# Side-chain changes in a minibinder against Ten1

A tryptophan on a β-strand was the most distinctive residue of the binding site on Ten1, a subunit of the CST complex, here from Sordariomycetes. An 81-residue minibinder was varied against this site. All structures came from modelling, and every effect on binding was predicted from the modelled interfaces rather than measured.

Target sequence, possibly a single domain: MSRGPVPSQLHLLSNLPALSIGDKVRFLGCVISYSTSSACLSLAHLYPRDTNVTALVDVSLLLETLNSEQTRVGEYLNIIGYITAKKVLRDVKLSSREEVQVSVQAIALWSTGSMDLQKYERILDPPKSGG

Starting binder: SDFEILRLAMKVSNSKSKKIRKEFLEKFKEEFDPDSEKFKAVYSAVESYENLLNGEVSEETEEKVKEAGNKVLDIFFSNFF

Folding the sequences together gives this model.
């Protein structure tokens, strides 16, 4: 009989809006900001081109292990967590472009080290059609 | 609990402490089957990390040490969480 938790599914950050609230996910994201007052990292991975998704990652369960390198802008992080909310924002600059925020309750976080982002993106991107 | 093993795993990747790696492996043995291939893969990754941590410090080895620590978590989470 299975005794352990089910391994998380790896997704592009840009795919998170297509998933359901409560889904367990693993994704890669680059830190664009950190709020100590809310214990929340804002992560992005701008692939595919024209991606407008930001992950708001609650790290309140991880403060004991979180270090300053992991909150630095530009750092790439692996996240495992649960989707808790999705929100579509209108651009306040009168643009018609929508921005999507996906909230994630993190249960694990670690640095990527030296990662080949192009290989990561290729593995996770569906094949492009000839049509 | 699941939180304890996750907490210990993340401490392993962020710490050069042998005590923390030992604590993780002891908890890991308590909660998972040590004869499984998934368990052995994680154990081997921790040993590789340990070996690099015991070696000479240089710019090249520092990068390899970071990669090995991150590799422990990549393998652990790919197989168990």
């Amino acid at each position: 009989m299975s005794r352990g938790p089910v391994p998380s599914q790896l997704h592009l950050l840009s795919n998170l809006p297509a998933l359901s609230i409560g889904d367990k996910v693993r994704f890669l994201g680059c830190v664009i900001s950190y709020s100590t007052s809310s214990a929340c990292l804002s992560l992005a991975h701008l692939y595919p081109r024209d991606t407008n998704v930001t992950a708001l990652v609650d790290v309140s369960l991880l403060l004991e292990t979180l270090n300053s390198e992991q909150t630095r802008v530009g750092e790439y992080l692996n996240i495992i967590g649960y989707i808790t909310a999705k929100k579509v924002l209108r651009d306040v600059k009168l643009s018609s472009r929508e921005e999507v925020q996906v909230s994630v309750q993190a249960i694990a976080l670690w640095s990527t080290g030296s990662m080949d982002l192009q290989k990561y993106e290729r593995i996770l991107d569906p094949p492009k059609s000839g049509g | 609990s699941d939180f304890e093993i996750l907490r210990l795993a993340m401490k392993v990747s962020n710490s050069k402490s042998k005590k923390i790696r030992k604590e993780f492996l002891e908890k890991f043995k308590e909660e998972f089957d040590p004869d499984s291939e998934k368990f052995k893969a994680v154990y081997s990754a921790v040993e590789s990390y340990e070996n690099l941590l015991n070696g000479e410090v240089s710019e090249e080895t520092e990068e390899k040490v970071k990669e090995a620590g991150n590799k422990v978590l990549d393998i652990f989470f790919s197989n168990f969480f």

In the starting model, binder helix 1 lay against target L62, E64, T65 and the strand residues I107 to L109. Helix 4 met target W110 through L73, D74 and F77, and the binder's last residue, F81, reached a loop near the target's N-terminus. Each trial was made from, and compared with, the best design so far, called the parent. All changes were in the binder.

1. M10V replaced a helix 1 methionine that rested against target L62, T65, A108 and L109. The change was predicted to destabilize the complex and was dropped. The variant could not be placed reliably on the target. Valine is shorter and branches near the backbone, so it probably could not span the surface that methionine covered.

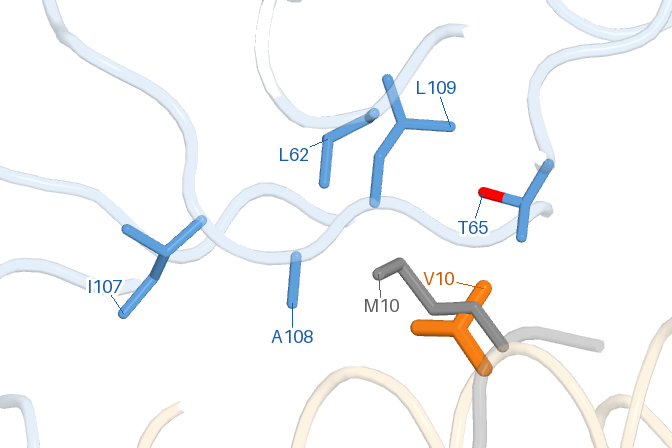
M10V beside target L62, T65, A108 and L109, with the old side chain in gray, the new one in orange and target residues in blue. In every panel, a dashed line is a polar contact in that particular model; only those that persist from model to model count as bonds in the text.

2. D74Q/F81H altered two positions. On helix 4, D74 formed a salt bridge with target R26 and a hydrogen bond with W110, while binder F81 lay on target P5 and bonded through its backbone to S8 and K24. The pair was expected to hurt binding, and the parent stayed. No dependable arrangement emerged. Either the lost charge or the smaller, more polar terminal ring may have been responsible.

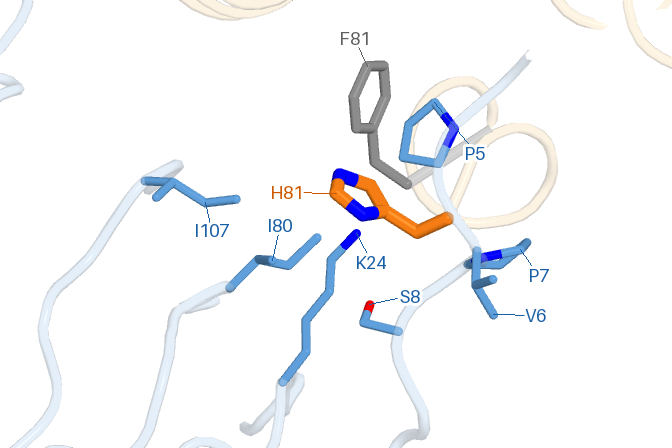
F81H overlaid on the parent's pose, near target P5, S8 and K24.

3. K11Q removed the charge from a helix 1 lysine that touched target E64 and T65 and formed a salt bridge with the former. Predicted stability was essentially unchanged, and lysine was kept. Q11 touched only target T65. The salt bridge apparently added little, as is common for charge pairs open to water.

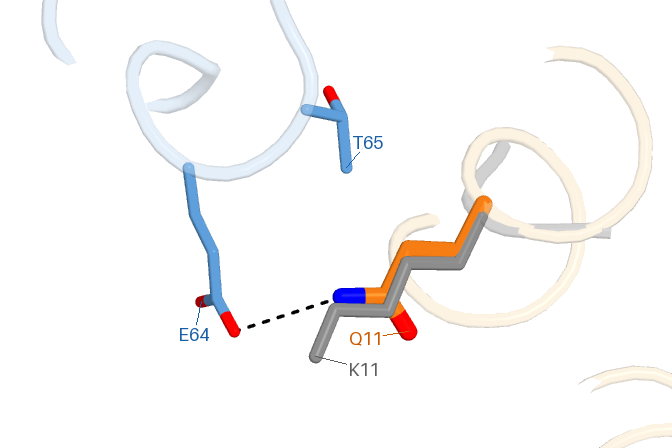
K11Q with target E64 and T65.

4. F81Q changed only the terminal residue, which sat against target P5 and bonded to S8 and K24. It was predicted to destabilize the complex and was set aside. Modelling gave no trustworthy placement. Since glutamine offers the same backbone for hydrogen bonding, the likely loss was the nonpolar ring, which may have held the chain end in position.

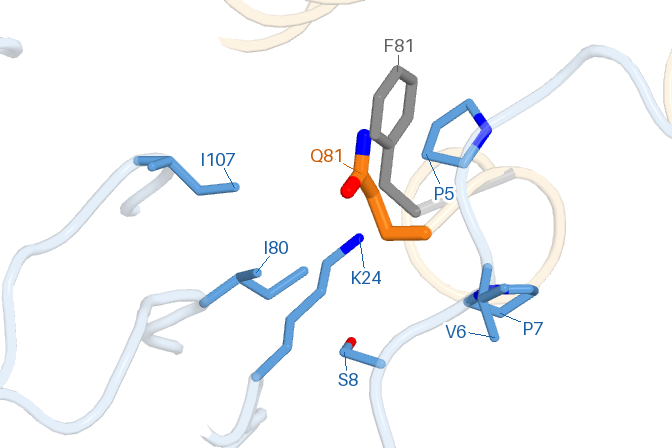
F81Q overlaid on the parent's pose, near target P5, S8 and K24.

5. D2Y/L6I changed helix 1, where D2 had no lasting target contact and L6 leaned on target I107. Together the changes were predicted to stabilize the complex, and the variant became the parent. Y2 now rested on target P5, while I6 kept the contact with target I107. Aromatic rings pack well against proline, making Y2 a plausible source of the gain, although neither change was tested alone.

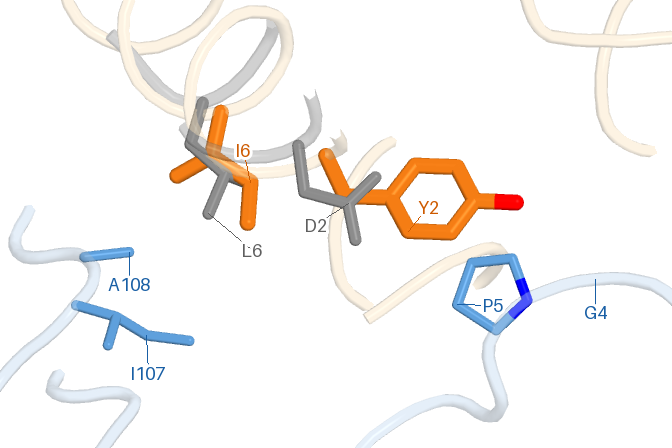
D2Y/L6I with target G4, P5, I107 and A108.

6. M10I/L73I replaced the methionine touching target L62, T65, A108 and L109, and the helix 4 leucine lying against target W110. This combination was expected to hurt binding severely and was discarded. Its contacts could not be assigned with confidence. Isoleucine branches at the β-carbon, like the valine of trial 1, and may have fitted position 10 poorly for the same reason, though disturbed packing on the tryptophan could also have contributed.

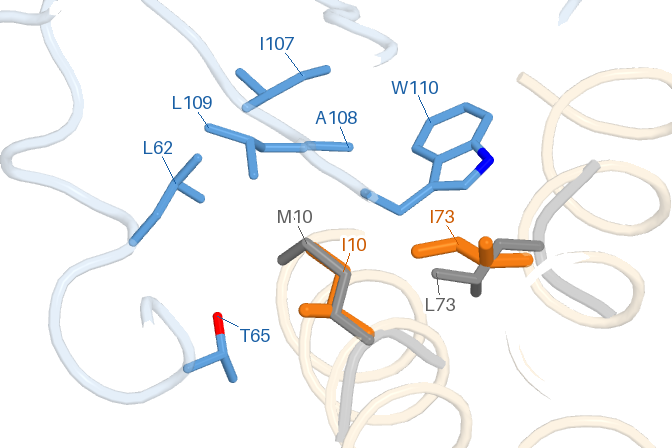
M10I/L73I overlaid on the parent's pose, with target L62, T65 and I107 to W110.

7. N70I replaced a helix 4 asparagine that touched target S111 and hydrogen-bonded to its backbone. The change was expected to help and was carried forward. I70 lay against both S111 and T112 of the target, suggesting that broader packing was worth more than the hydrogen bond. The gain came despite losses elsewhere: binder M10 left target L62, binder K11 stopped packing against target E64, and binder D74 lost its salt bridge to target R26.

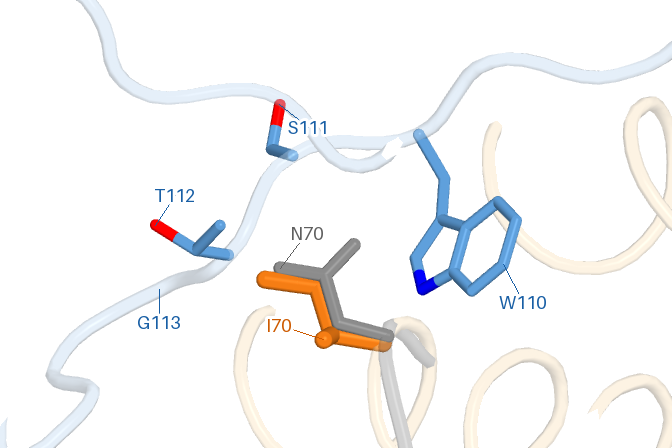
N70I beside target W110, S111, T112 and G113.

8. Y2F/D74E removed the hydroxyl from the ring on target P5 and lengthened the acid bonded to target W110. The pair was predicted to destabilize the complex greatly, so the parent stood. No reliable binding geometry was found. Phenylalanine preserves the ring, so a longer acid misaligned with the tryptophan seemed the likelier cause, but the trial did not separate the two.

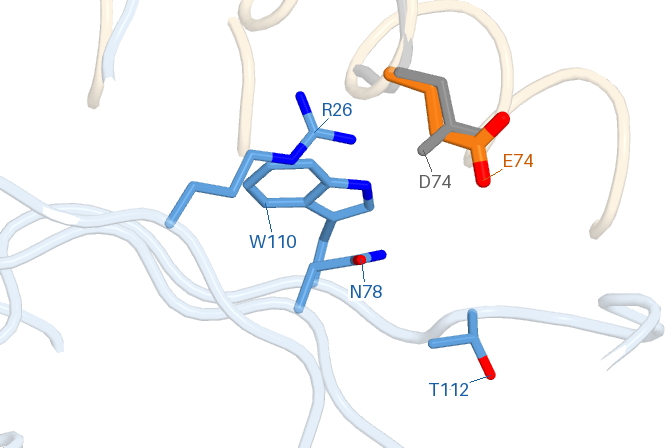
D74E overlaid on the parent's pose, near target R26, N78, W110 and T112.

9. F80Y added a hydroxyl to a helix 4 ring that only grazed target P5, V6 and P7. Tyrosine was predicted to stabilize the complex and joined the parent. Y80 remained at the fringe of the same loop, so its own contacts did not explain the result. Binder I6 gained contact with target A108, and binder K11 with target T65, perhaps reflecting a small shift in how the binder sat.

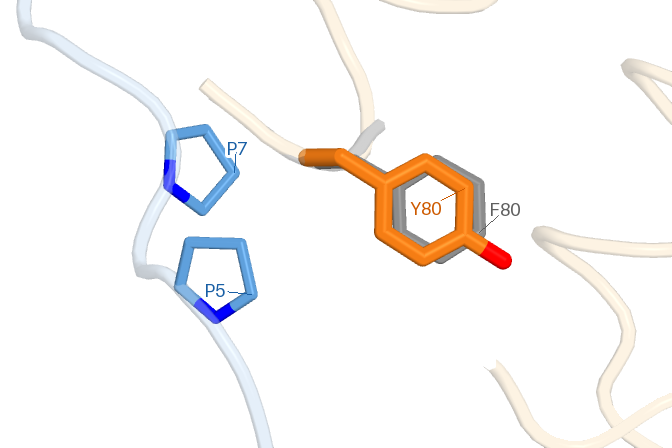
F80Y with target P5 and P7.

10. D33Q/S78E changed a loop aspartate that had no persistent target contact and a helix 4 serine hydrogen-bonded to target R26. The changes were expected to hurt badly and were not kept. The model settled on no convincing placement. Although glutamate can pair with arginine, it may have been too long for this spot. An effect of D33Q on the binder's own loop was also possible.

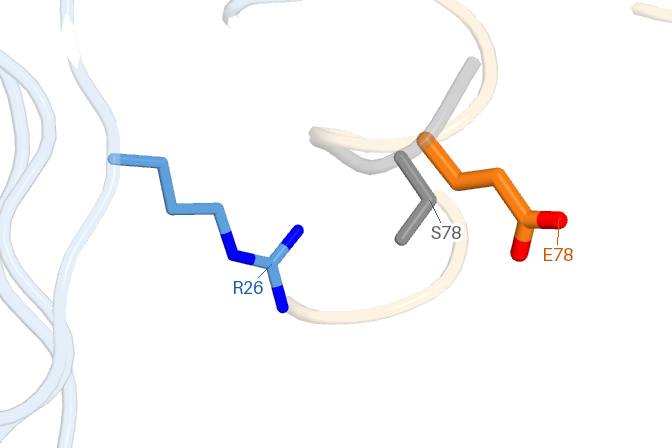
S78E overlaid on the parent's pose, next to target R26.

11. E67Q neutralized a helix 4 glutamate that touched target S114 and hydrogen-bonded to its side chain and backbone. The change was expected neither to help nor to hurt, and E67 remained. Q67 only brushed target G113 and S114, which suggested that the bonds to this loop contributed little.

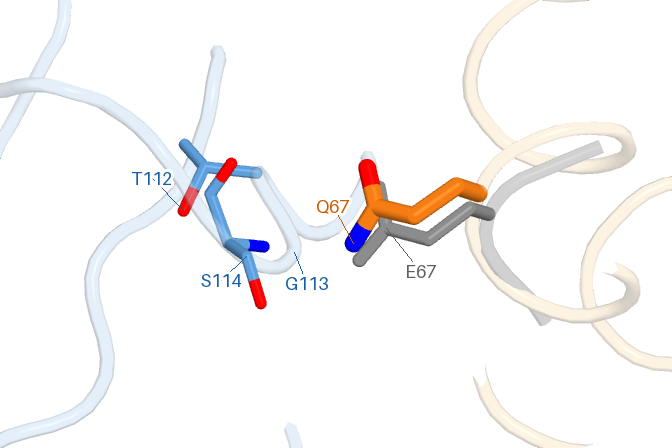
E67Q beside target T112, G113 and S114.

12. Y2A/I70V shortened two side chains, the first resting on target P5 and the second on target S111 and T112. The pair was predicted to destabilize the complex strongly and was rejected. A2 made no lasting contact, V70 kept both neighbors, and binder K11 lost touch with target T65. Removal of the ring from the proline was the most visible explanation, although the smaller valine may have shared the cost.

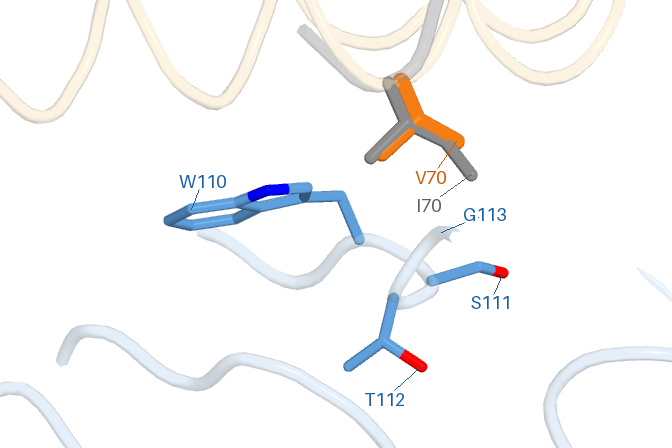
I70V with target W110, S111, T112 and G113.

13. F32Y added a hydroxyl to a binder loop residue that also lay against target P5. It was expected to hurt binding, and phenylalanine was retained. Y32 no longer held a contact with the target, and binder R7 stopped packing against target E64. The position probably had little room for a polar tip on the ring.

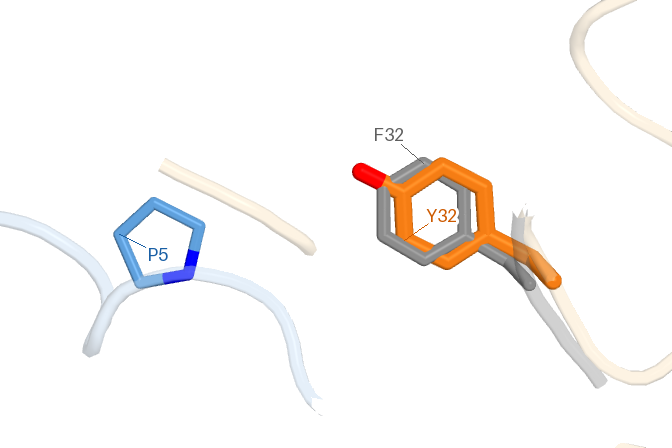
F32Y near target P5.

14. I6W/F81T enlarged the residue touching target I107 and A108 and shrank the terminal residue that met target P5, S8 and K24. These changes were predicted to destabilize the complex sharply, leaving the parent in place. No credible bound arrangement resulted. Loss of the terminal phenyl ring was consistent with trials 2 and 4, and tryptophan may also have crowded the target strand.

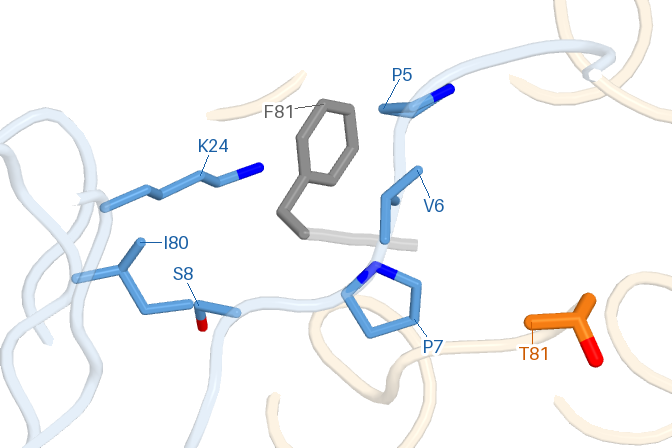
F81T overlaid on the parent's pose, near target P5, S8 and K24.

15. L53I/S78T changed a helix 3 leucine with no regular target contact and the serine bonded to target R26. The pair was expected to help, and both changes were adopted. T78 kept the hydrogen bond and I53 stayed off the interface, so the contacts did not account for the gain. Threonine may have oriented the hydroxyl better, or isoleucine may have adjusted the binder's internal packing.

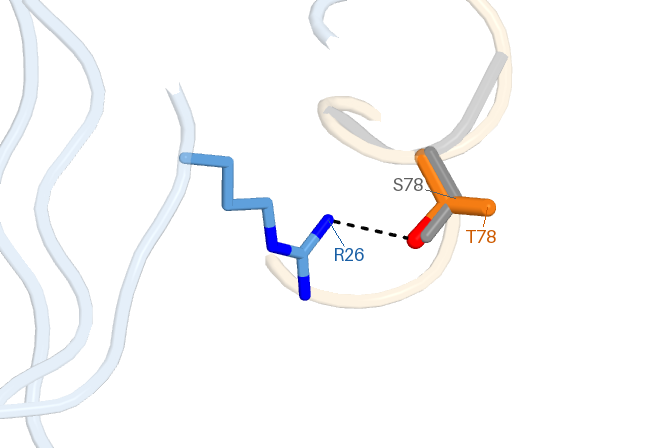
S78T with target R26.

16. F32H put histidine in place of the loop phenylalanine on target P5. The change was predicted to destabilize the complex greatly and was dropped. The variant could not be positioned with confidence. Together with trial 13, this suggested that the position needed a fully nonpolar ring and that aromatic character alone was insufficient.

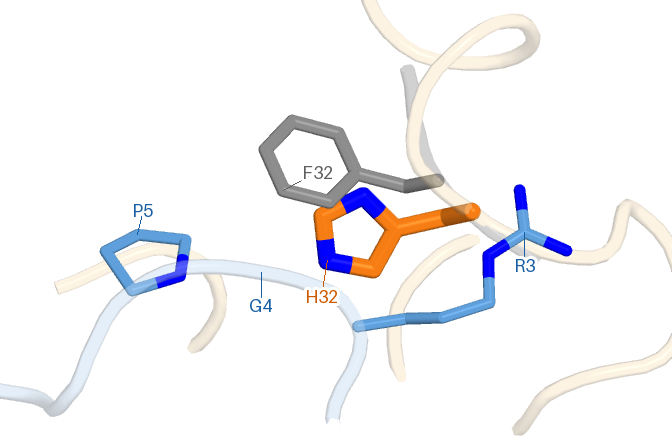
F32H overlaid on the parent's pose, near target R3, G4 and P5.

The best design was the variant from trial 15, which carried D2Y/L6I/L53I/N70I/S78T/F80Y. It was predicted to form a far more stable complex than the starting binder, with a confidently modelled interface.

Final binder: SYFEIIRLAMKVSNSKSKKIRKEFLEKFKEEFDPDSEKFKAVYSAVESYENLINGEVSEETEEKVKEAGIKVLDIFFTNYF

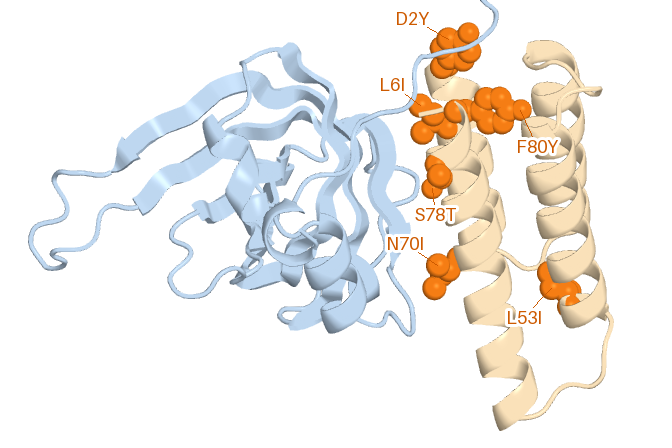
The whole final complex, with the target in pale blue, the binder in pale orange and side chains that differ from the start as orange spheres.

The predictions favored a binder that surrounded target P5 with aromatic rings: tyrosine at binder position 2 and phenylalanine at 32 and 81, with tyrosine preferred at the nearby position 80. Along target I107 to L109, they favored isoleucine at binder position 6 and the long, unbranched methionine at 10. Target W110 was met by the binder's nonpolar L73 and F77 and a hydrogen bond from the short acid D74. Isoleucine at binder position 70 suited target S111 and T112, and a small hydroxyl side chain at 78 suited target R26. Binder F3, R7, N14 and F77 all made contacts but were never varied.

The predictions disfavored valine at binder position 10, polar rings at 32 and glutamine at 81. Glutamate at 74 or 78, isoleucine at 10 or 73, tryptophan at 6 and smaller residues at 2 or 70 also appeared in poorer designs, though only in paired changes. The charges at 11 and 67 could each be removed with little predicted effect. Overall, the models favored closely fitted nonpolar packing over polar bonds at the edges of the site.